User: What surface does this minibinder cover? The target is the UPF0311 protein Saro_2237, from Sphingomonadales.

Target sequence: MTIALEHATDLVVELSPPREMGECPPGTRRIIPIVGGTASGPLLSGRILPIGADWQTVLAGGIADLDARYAIEMADGAVIEVVSQGIRHASAEVHARIASGEQVDPSEYYMRTAIRLETGHPAHDWVNRALFLAKGGKVGNTVRLSVYKVG

Starting binder: GVSPEENARLVREARALLKRLEKADKPEMDSLAVRLQDIYQFLNSGDNKELSKIMLSIIRRKEQ

Modelled complex:
């Protein structure tokens, strides 16, 4: 048996600066607000609502534990909840190069999330019965995600 | 974008983290770099250019 991936959508997630929670038991934590964006792709397209955030934990060794919740509004008015959980990891030098505005090849860092989508809207409720994976990157004040449905 | 007031706050936070970076061991250096990169994405271009040079210089020295 094999698992196939089907491209579902590309997300451009617009962020505002981190709100620091500080040194918490699991590590340094912060909330990174999501203030808008777009979803565009063959299975799913819409706008990202400005009603979410990533509750992020910085772990030892340059690992960011990602835990985002937000929503996509479709042209027909449907609202799809996004829960995206995963990992961003890179060396300190790679982080510094990205910070300086250098275009860093995605192979030099790891940003992957597992995504659940949910809606009650009957035109789009197929998303409730699927799992999704995403490959991501930070570009300026956005996160760009290529999202794939697991077949 | 961020306001000049928010930019100033982010610069202050970044400078505090850079000070810690100078003295960090490898695991802390890697974690501070995550935090710094996330801040730098929002800085105005002048502050980003200045502070990112410092950040990169520190990291490269420590990794050699």
């Amino acid at each position: 048996m094999t698992i196939a991936l089907e491209h579902a959508t590309d997300l451009v997630v617009e962020l505002s600066p981190p709100r620091e929670m500080g040194e918490c038991p699991p590590g340094t934590r912060r909330i990174i607000p999501i203030v808008g964006g777009t979803a565009s792709g063959p299975l799913l397209s819409g706008r990202i609502l400005p009603i979410g955030a990533d509750w992020q934990t910085v772990l030892a060794g340059g690992i960011a534990d990602l835990d985002a919740r937000y929503a996509i509004e479709m042209a027909d008015g449907a609202v799809i909840e996004v829960v995206s959980q995963g990992i961003r990891h890179a060396s300190a030098e790679v982080h510094a190069r990205i910070a300086s505005g250098e275009q860093v090849d995605p192979s030099e860092y790891y940003m992957r999330t597992a995504i659940r989508l949910e809606t009650g809207h009957p035109a789009h409720d197929w998303v409730n019965r699927a799992l999704f994976l995403a490959k991501g990157g930070k570009v300026g004040n956005t996160v760009r995600l290529s999202v794939y449905k697991v077949g | 974008g961020v306001s000049p007031e928010e930019n100033a706050r982010l610069v202050r936070e970044a400078r505090a983290l850079l000070k810690r970076l100078e003295k960090a061991d490898k695991p802390e250096m890697d974690s501070l770099a995550v935090r710094l990169q996330d801040i730098y994405q929002f800085l105005n271009s002048g502050d980003n250019k200045e502070l990112s040079k410092i950040m990169l210089s520190i990291i490269r020295r420590k990794e050699q």

Model: It covers a target helix running from A92 to S100, plus neighbouring strands and loops that carry P17, V58, R30, R88 and K138. The binder's first helix lies by P17, its second crosses the middle of the site, and its third rests against the target helix. All structures and outcomes here are computed predictions, untested by experiment.

User: How is binding affected by D30E/N48R in the binder?

Model: Positively, by prediction, so this candidate becomes the current lead. Binder residue 30 rests on target G61 either way. On the third helix, N48 hydrogen-bonds to the backbone of target A99, while the longer arginine also reaches that of I98. This may anchor the end of the target helix, though the pair doesn't separate the two effects.

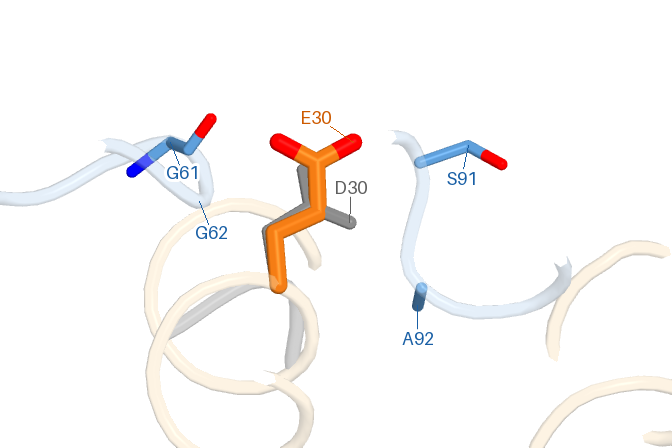
D30E near target G61, G62, S91 and A92, with the old side chain gray, the new one orange and target residues blue. In every panel, a dashed line is a polar contact in that particular model; the discussion ignores those that don't recur across predictions.

User: Does R48Q tighten or loosen the modelled complex?

Model: It loosens it, and R48 stays. Glutamine keeps the hydrogen bond to target A99 but loses I98. Backbone carbonyls at a helix end are good partners for a long, positively charged donor, which probably explains the preference for arginine.

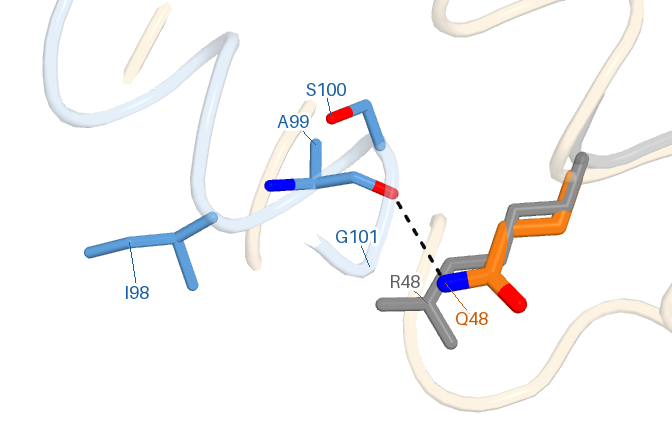
R48Q beside target I98, A99, S100 and G101.

User: Does A33E undermine what the current lead does well?

Model: Yes, severely: the prediction no longer settles on a reliable pose. Binder A33, on the second helix, nestles against target A92 and H95. A larger, charged side chain probably cannot fit where the helices come so close.

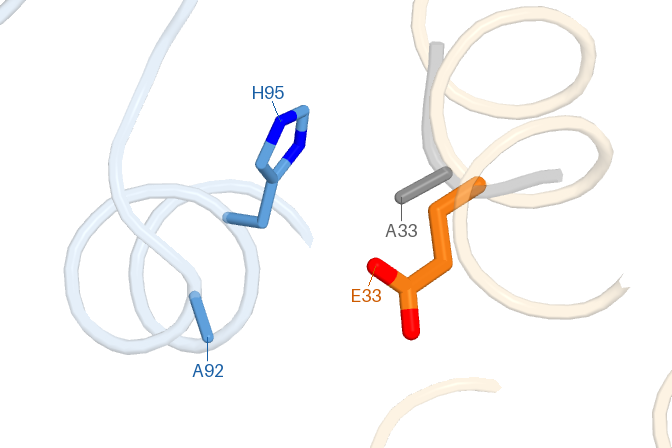
A33E next to target A92 and H95.

User: What does P27S do to binding?

Model: Essentially nothing, as predicted, so it isn't kept. Binder P27, early in the second helix, makes a backbone hydrogen bond with target G61. Serine also bonds to that backbone, apparently an even trade.

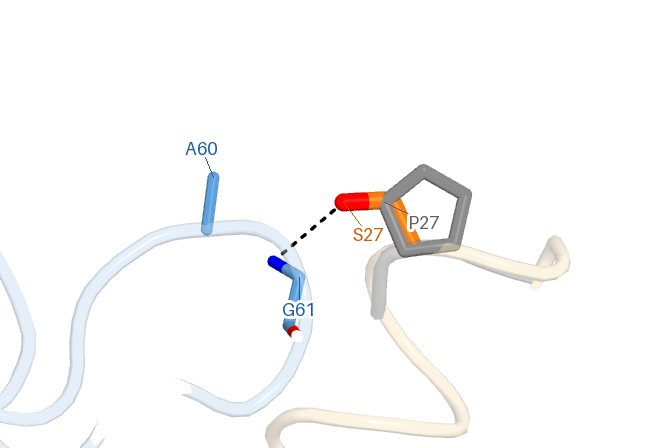
P27S by target A60 and G61.

User: Is the complex tighter or looser with Q37E?

Model: Tighter in the model, and the edit joins the current lead. Binder Q37, midway along the second helix, lies against target H95, I98, A99 and K138. Glutamate keeps the packing on I98 and A99, hydrogen-bonds to H95, and forms salt bridges with R88 and K138. With much the same shape, it seems to succeed by matching the target's positive charge.

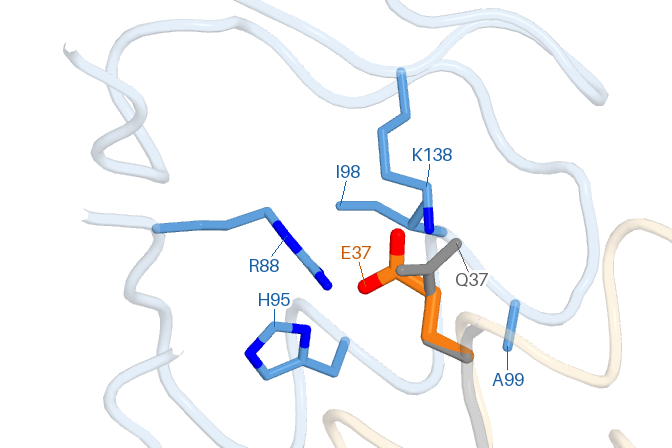
Q37E among target R88, H95, I98, A99 and K138.

User: Does V34A/E37Y build on the current lead or undermine it?

Model: It undermines the predicted binding and is dropped. Binder V34 packs against target V58, G62 and H95; alanine keeps only G62 of these, though its backbone bonds to R88. Tyrosine lies against R88 and K138 but cannot form salt bridges. Either loss could be responsible.

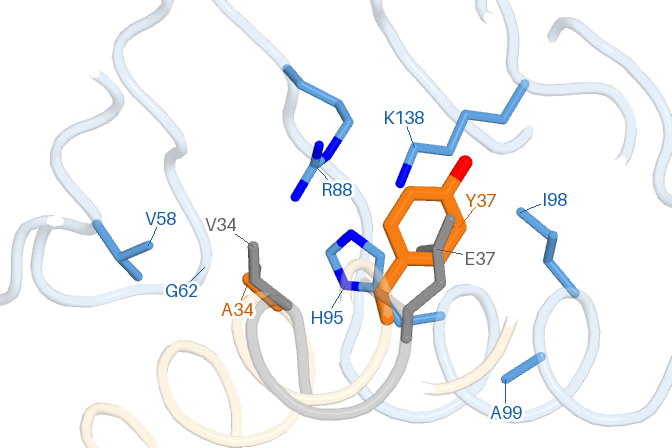
V34A/E37Y with target V58, G62, R88, H95, I98, A99 and K138.

User: How does binding respond to E37Y/E63N?

Model: Negatively, in the prediction, so neither edit stays. Tyrosine again gives up the salt bridges, this time gaining a hydrogen bond to target Y109. Near the binder's end, N63 removes a like-charge approach to target E93, which should be harmless. With E37Y common to both losing candidates, the missing charge at 37 is the likely cause.

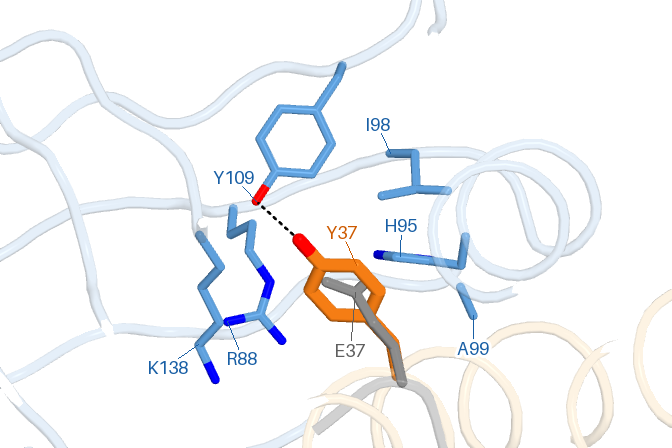
E37Y with target R88, H95, I98, A99, Y109 and K138.

User: Does S31N/Y40I/G46D tighten or loosen things?

Model: It tightens the modelled complex, and all three edits enter the current lead. Binder S31 bonds to the backbone of target L59 and G62; asparagine keeps the G62 bond and packs against V58. Binder residue 40 touches target A99 as either tyrosine or isoleucine, and 46 has no steady target contact in either form. The new packing may help, but no edit can be credited alone.

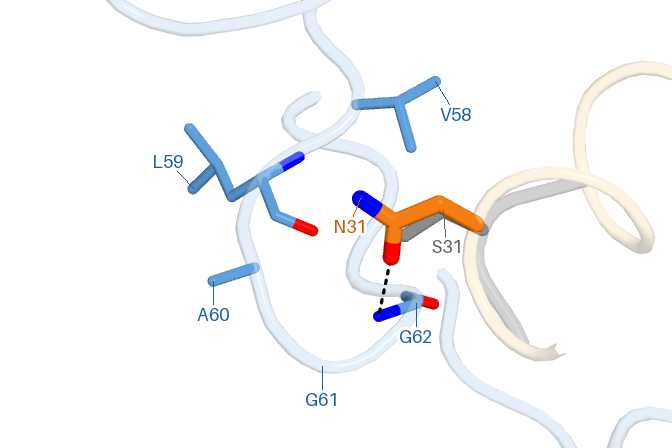
S31N along target V58, L59, A60, G61 and G62.

User: Does I59S work with or against the current lead?

Model: Against it: predicted binding weakens, and I59 stays. This third-helix isoleucine covers target A92 and E93, whereas serine reaches only A92. A small polar group probably leaves this part of the target helix poorly covered.

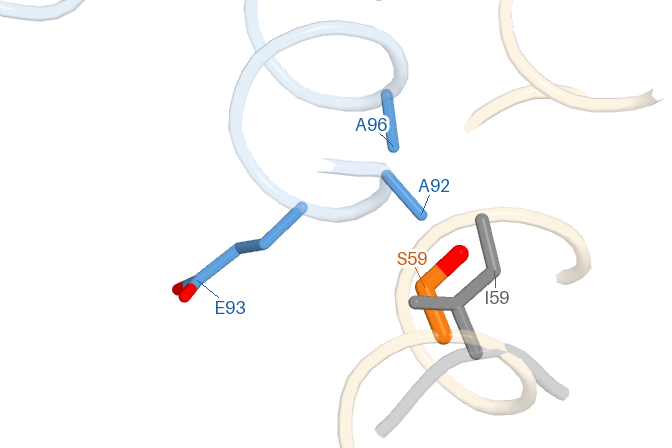
I59S facing target A92, E93 and A96.

User: How is binding affected by E6Q/E63D?

Model: It isn't, really, in the model, so the current lead stands. Binder Q6 loses the salt bridge that E6 makes with target R19, while D63 still puts a negative charge near target E93. That first-helix salt bridge appears to contribute little.

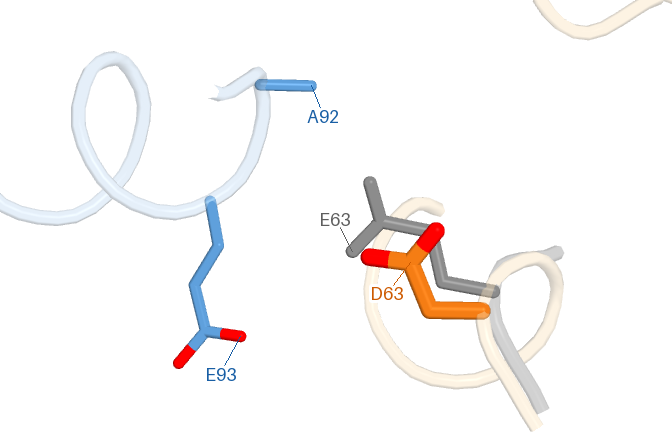
E63D near target A92 and E93.

User: Tighter or looser with D38Q/S52I?

Model: Looser, as modelled, and the pair is dropped. Binder Q38 trades the aspartate's salt bridges with target R30, R88 and K138 for packing on P18, R30 and I32 and a hydrogen bond to K138. I52 adds target A96 to the serine's contacts with A99 and S100, but binder R48 loses its hold on the target backbone. Either change could explain the decline.

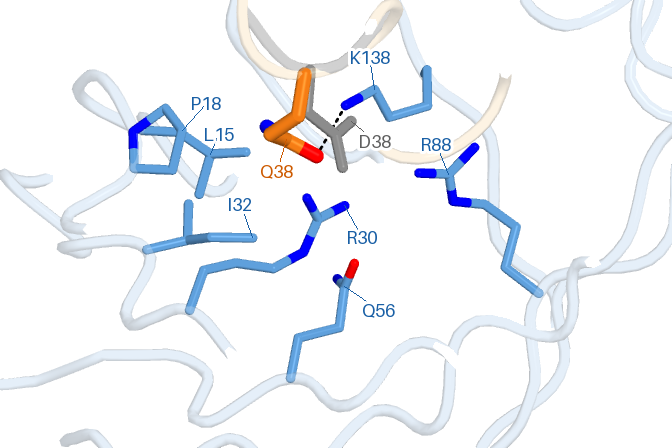
D38Q among target L15, P18, R30, I32, Q56, R88 and K138.

User: Does L10F add to the current lead or detract from it?

Model: It detracts from predicted binding, so L10 stays. Both leucine and phenylalanine pack on target P17 from the first helix, and the contacts don't explain the difference.

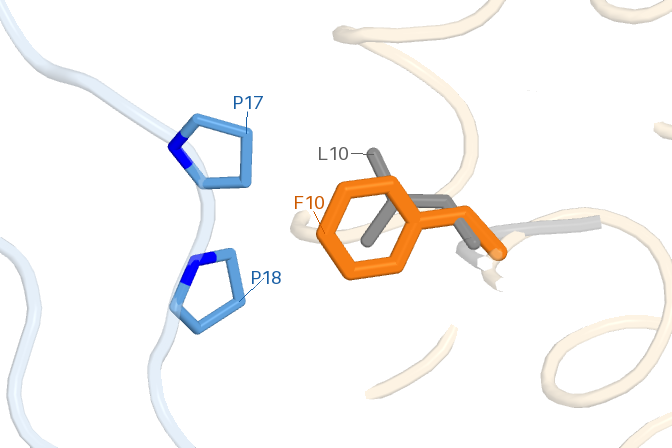
L10F beside target P17 and P18.

User: What is the effect of E30Q on binding?

Model: Next to none is predicted, and E30 remains. In the current lead, binder E30 only grazes target G61 and G62, while glutamine rests on G61. With no salt bridge involved, the charge seems unimportant.

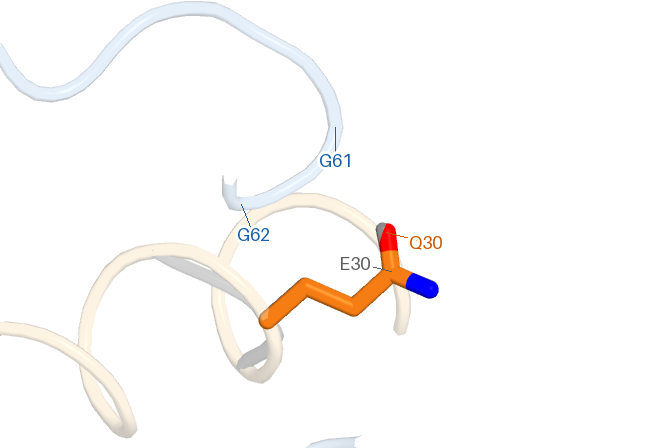
E30Q by target G61 and G62.

User: Does R9K/M55Y/R60K tighten or loosen the complex?

Model: The modelled complex loosens, so none is kept. Binder K9 removes a like-charge approach to target R19, and K60 loses the arginine's salt bridge with target E93. Binder M55 lies on target H95 and A96; tyrosine also reaches A99, while binder S52 loses contact there. The ring may crowd the helices, but the three effects are entangled.

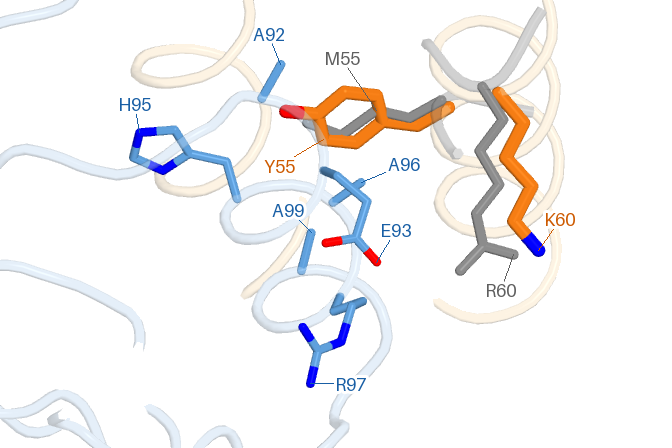
M55Y/R60K along target A92, E93, H95, A96, R97 and A99.

User: Does R60K alone undermine the current lead?

Model: No, it keeps pace in the prediction, without being adopted. Lysine only brushes target E93, so that salt bridge looks dispensable. The previous decline therefore more likely involves M55Y or R9K.

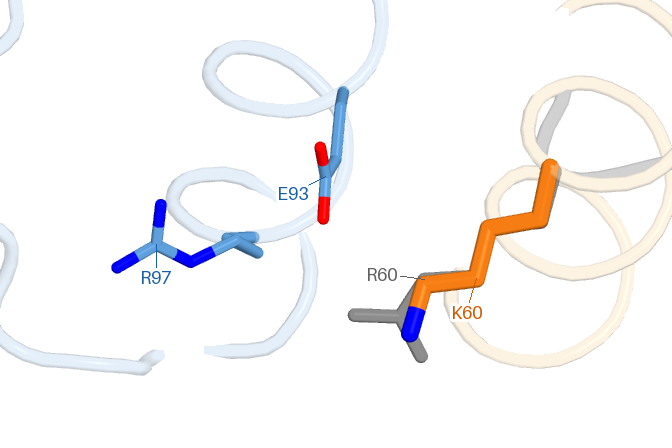
R60K near target E93 and R97.

User: How does binding fare with E30H/S52D?

Model: Far worse, by prediction, and both edits are dropped. Binder H30, like the glutamate, only skims the target. D52 keeps target S100 but loses A99, and binder R48 again lets go of the I98 and A99 backbone. An acid may sit badly near those carbonyls or draw the arginine away, though histidine's part isn't isolated.

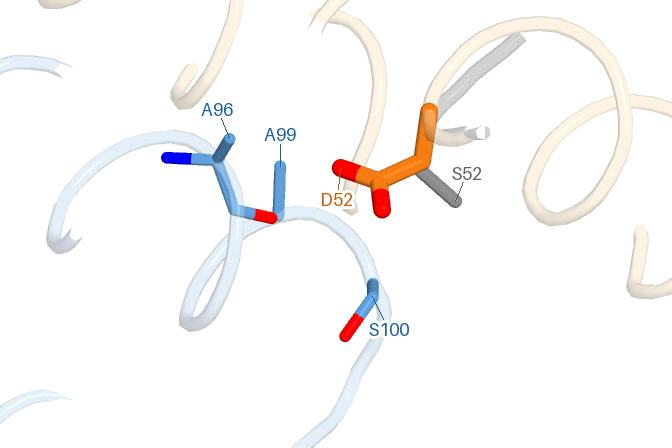
S52D facing target A96, A99 and S100.

User: Is the complex tighter or looser with D38G/E63S?

Model: Neither; the modelled complex is about as good, and the current lead stands. Binder G38 gives up the salt bridges to target R30, R88 and K138 and only grazes P18. Binder S63 no longer meets target E93, removing a like-charge contact. The effects may cancel, or D38 may matter less than its contacts suggest.

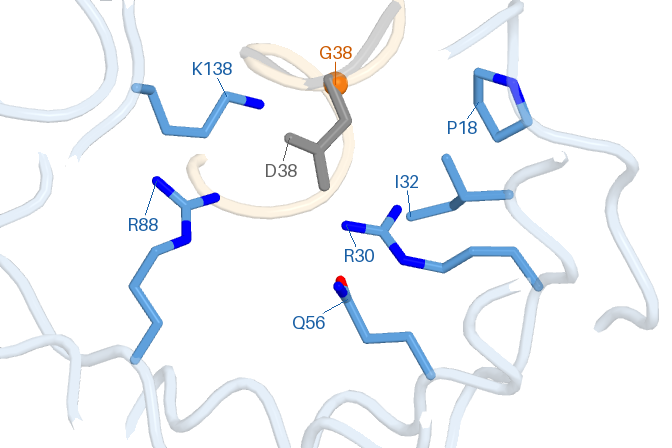
D38G with target P18, R30, I32, Q56, R88 and K138.

User: Does R35E/D38Q undermine the current lead or build on it?

Model: It builds on it, improving predicted binding, and becomes the current lead. Binder R35 forms salt bridges with target E20 and E23 but sits near the positive target R30. Glutamate removes that repulsion and hydrogen-bonds to target T28, while binder R20 takes up a salt bridge with target E23. Binder Q38 replaces the aspartate's salt bridges with packing on target P18 and I32 and a hydrogen bond to K138. Since D38Q also appears in a losing candidate, its partner edit seems to matter.

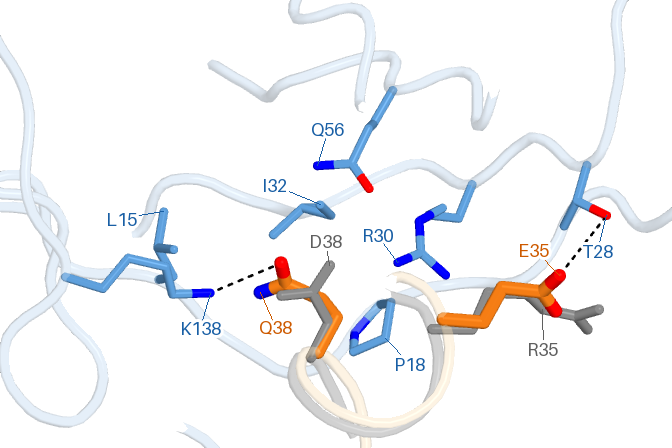
R35E/D38Q with target L15, P18, T28, R30, I32, Q56 and K138.

User: How is binding affected by F42V/I59M/R60F?

Model: Very negatively: the model finds no dependable pose, and the edits are dropped. Binder F42 covers target L15, S16, P17, P18 and N141, a span valine probably cannot fill. The other edits replace I59, which packs on target A92 and E93, and R60, which pairs with E93. Without a pose, the blame can't be assigned.

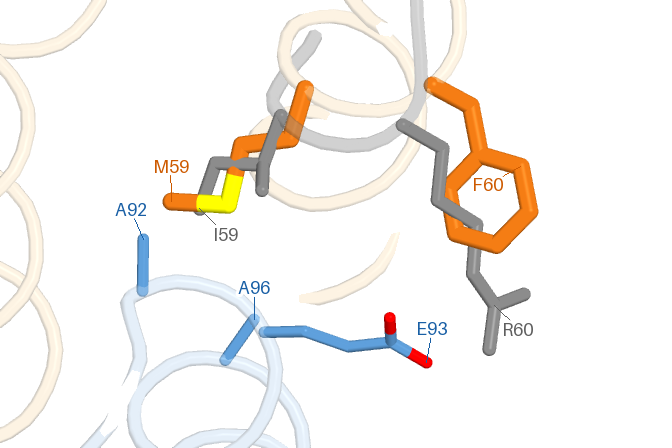
I59M/R60F near target A92, E93 and A96, with the candidate laid onto the earlier design's pose.

User: Which design is best overall, and what does this target want?

Model: The best carries D30E/S31N/R35E/Q37E/D38Q/Y40I/G46D/N48R. It has a confidently modelled interface and is predicted to bind far better than the starting binder.

Final binder: GVSPEENARLVREARALLKRLEKADKPEMENLAVELEQIIQFLNSDDRKELSKIMLSIIRRKEQ

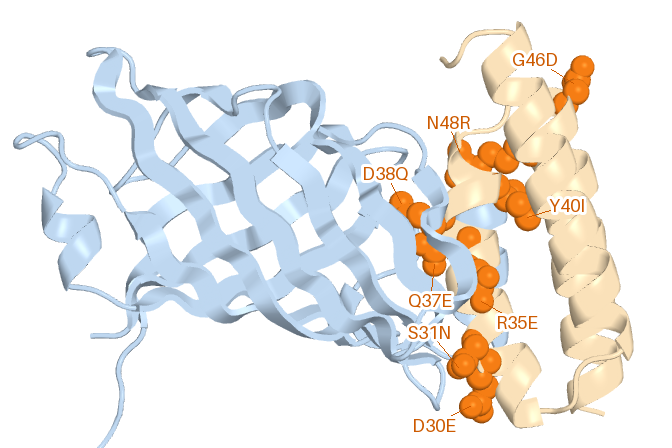
The whole final complex, with the target pale blue, the binder pale orange and side chains that differ from the start as orange spheres.

The predictions favor a closely fitting second helix, with a small residue at binder 33 against target A92 and H95, and glutamate at 37 to meet target R88 and K138. They also favor isoleucine over serine at binder 59, leucine over phenylalanine at 10, and arginine over glutamine at 48, although R48 shows no steady target contact in the final model.

Other preferences rest on combined edits and are less certain. On the binder, V34, F42 and M55 supply nonpolar packing and S52 fits against the target helix. N31 bonds to the target's glycine loop, while E35 and Q38 provide hydrogen bonds without placing a positive charge by target R30.

The predictions argue against glutamate at binder 33 and, more tentatively, tyrosine at 37 or a bulkier or acidic residue at 52. Salt bridges from binder 6 and 60, at the edges, appear optional; the charge pairing with the clearest predicted benefit is the central one at 37.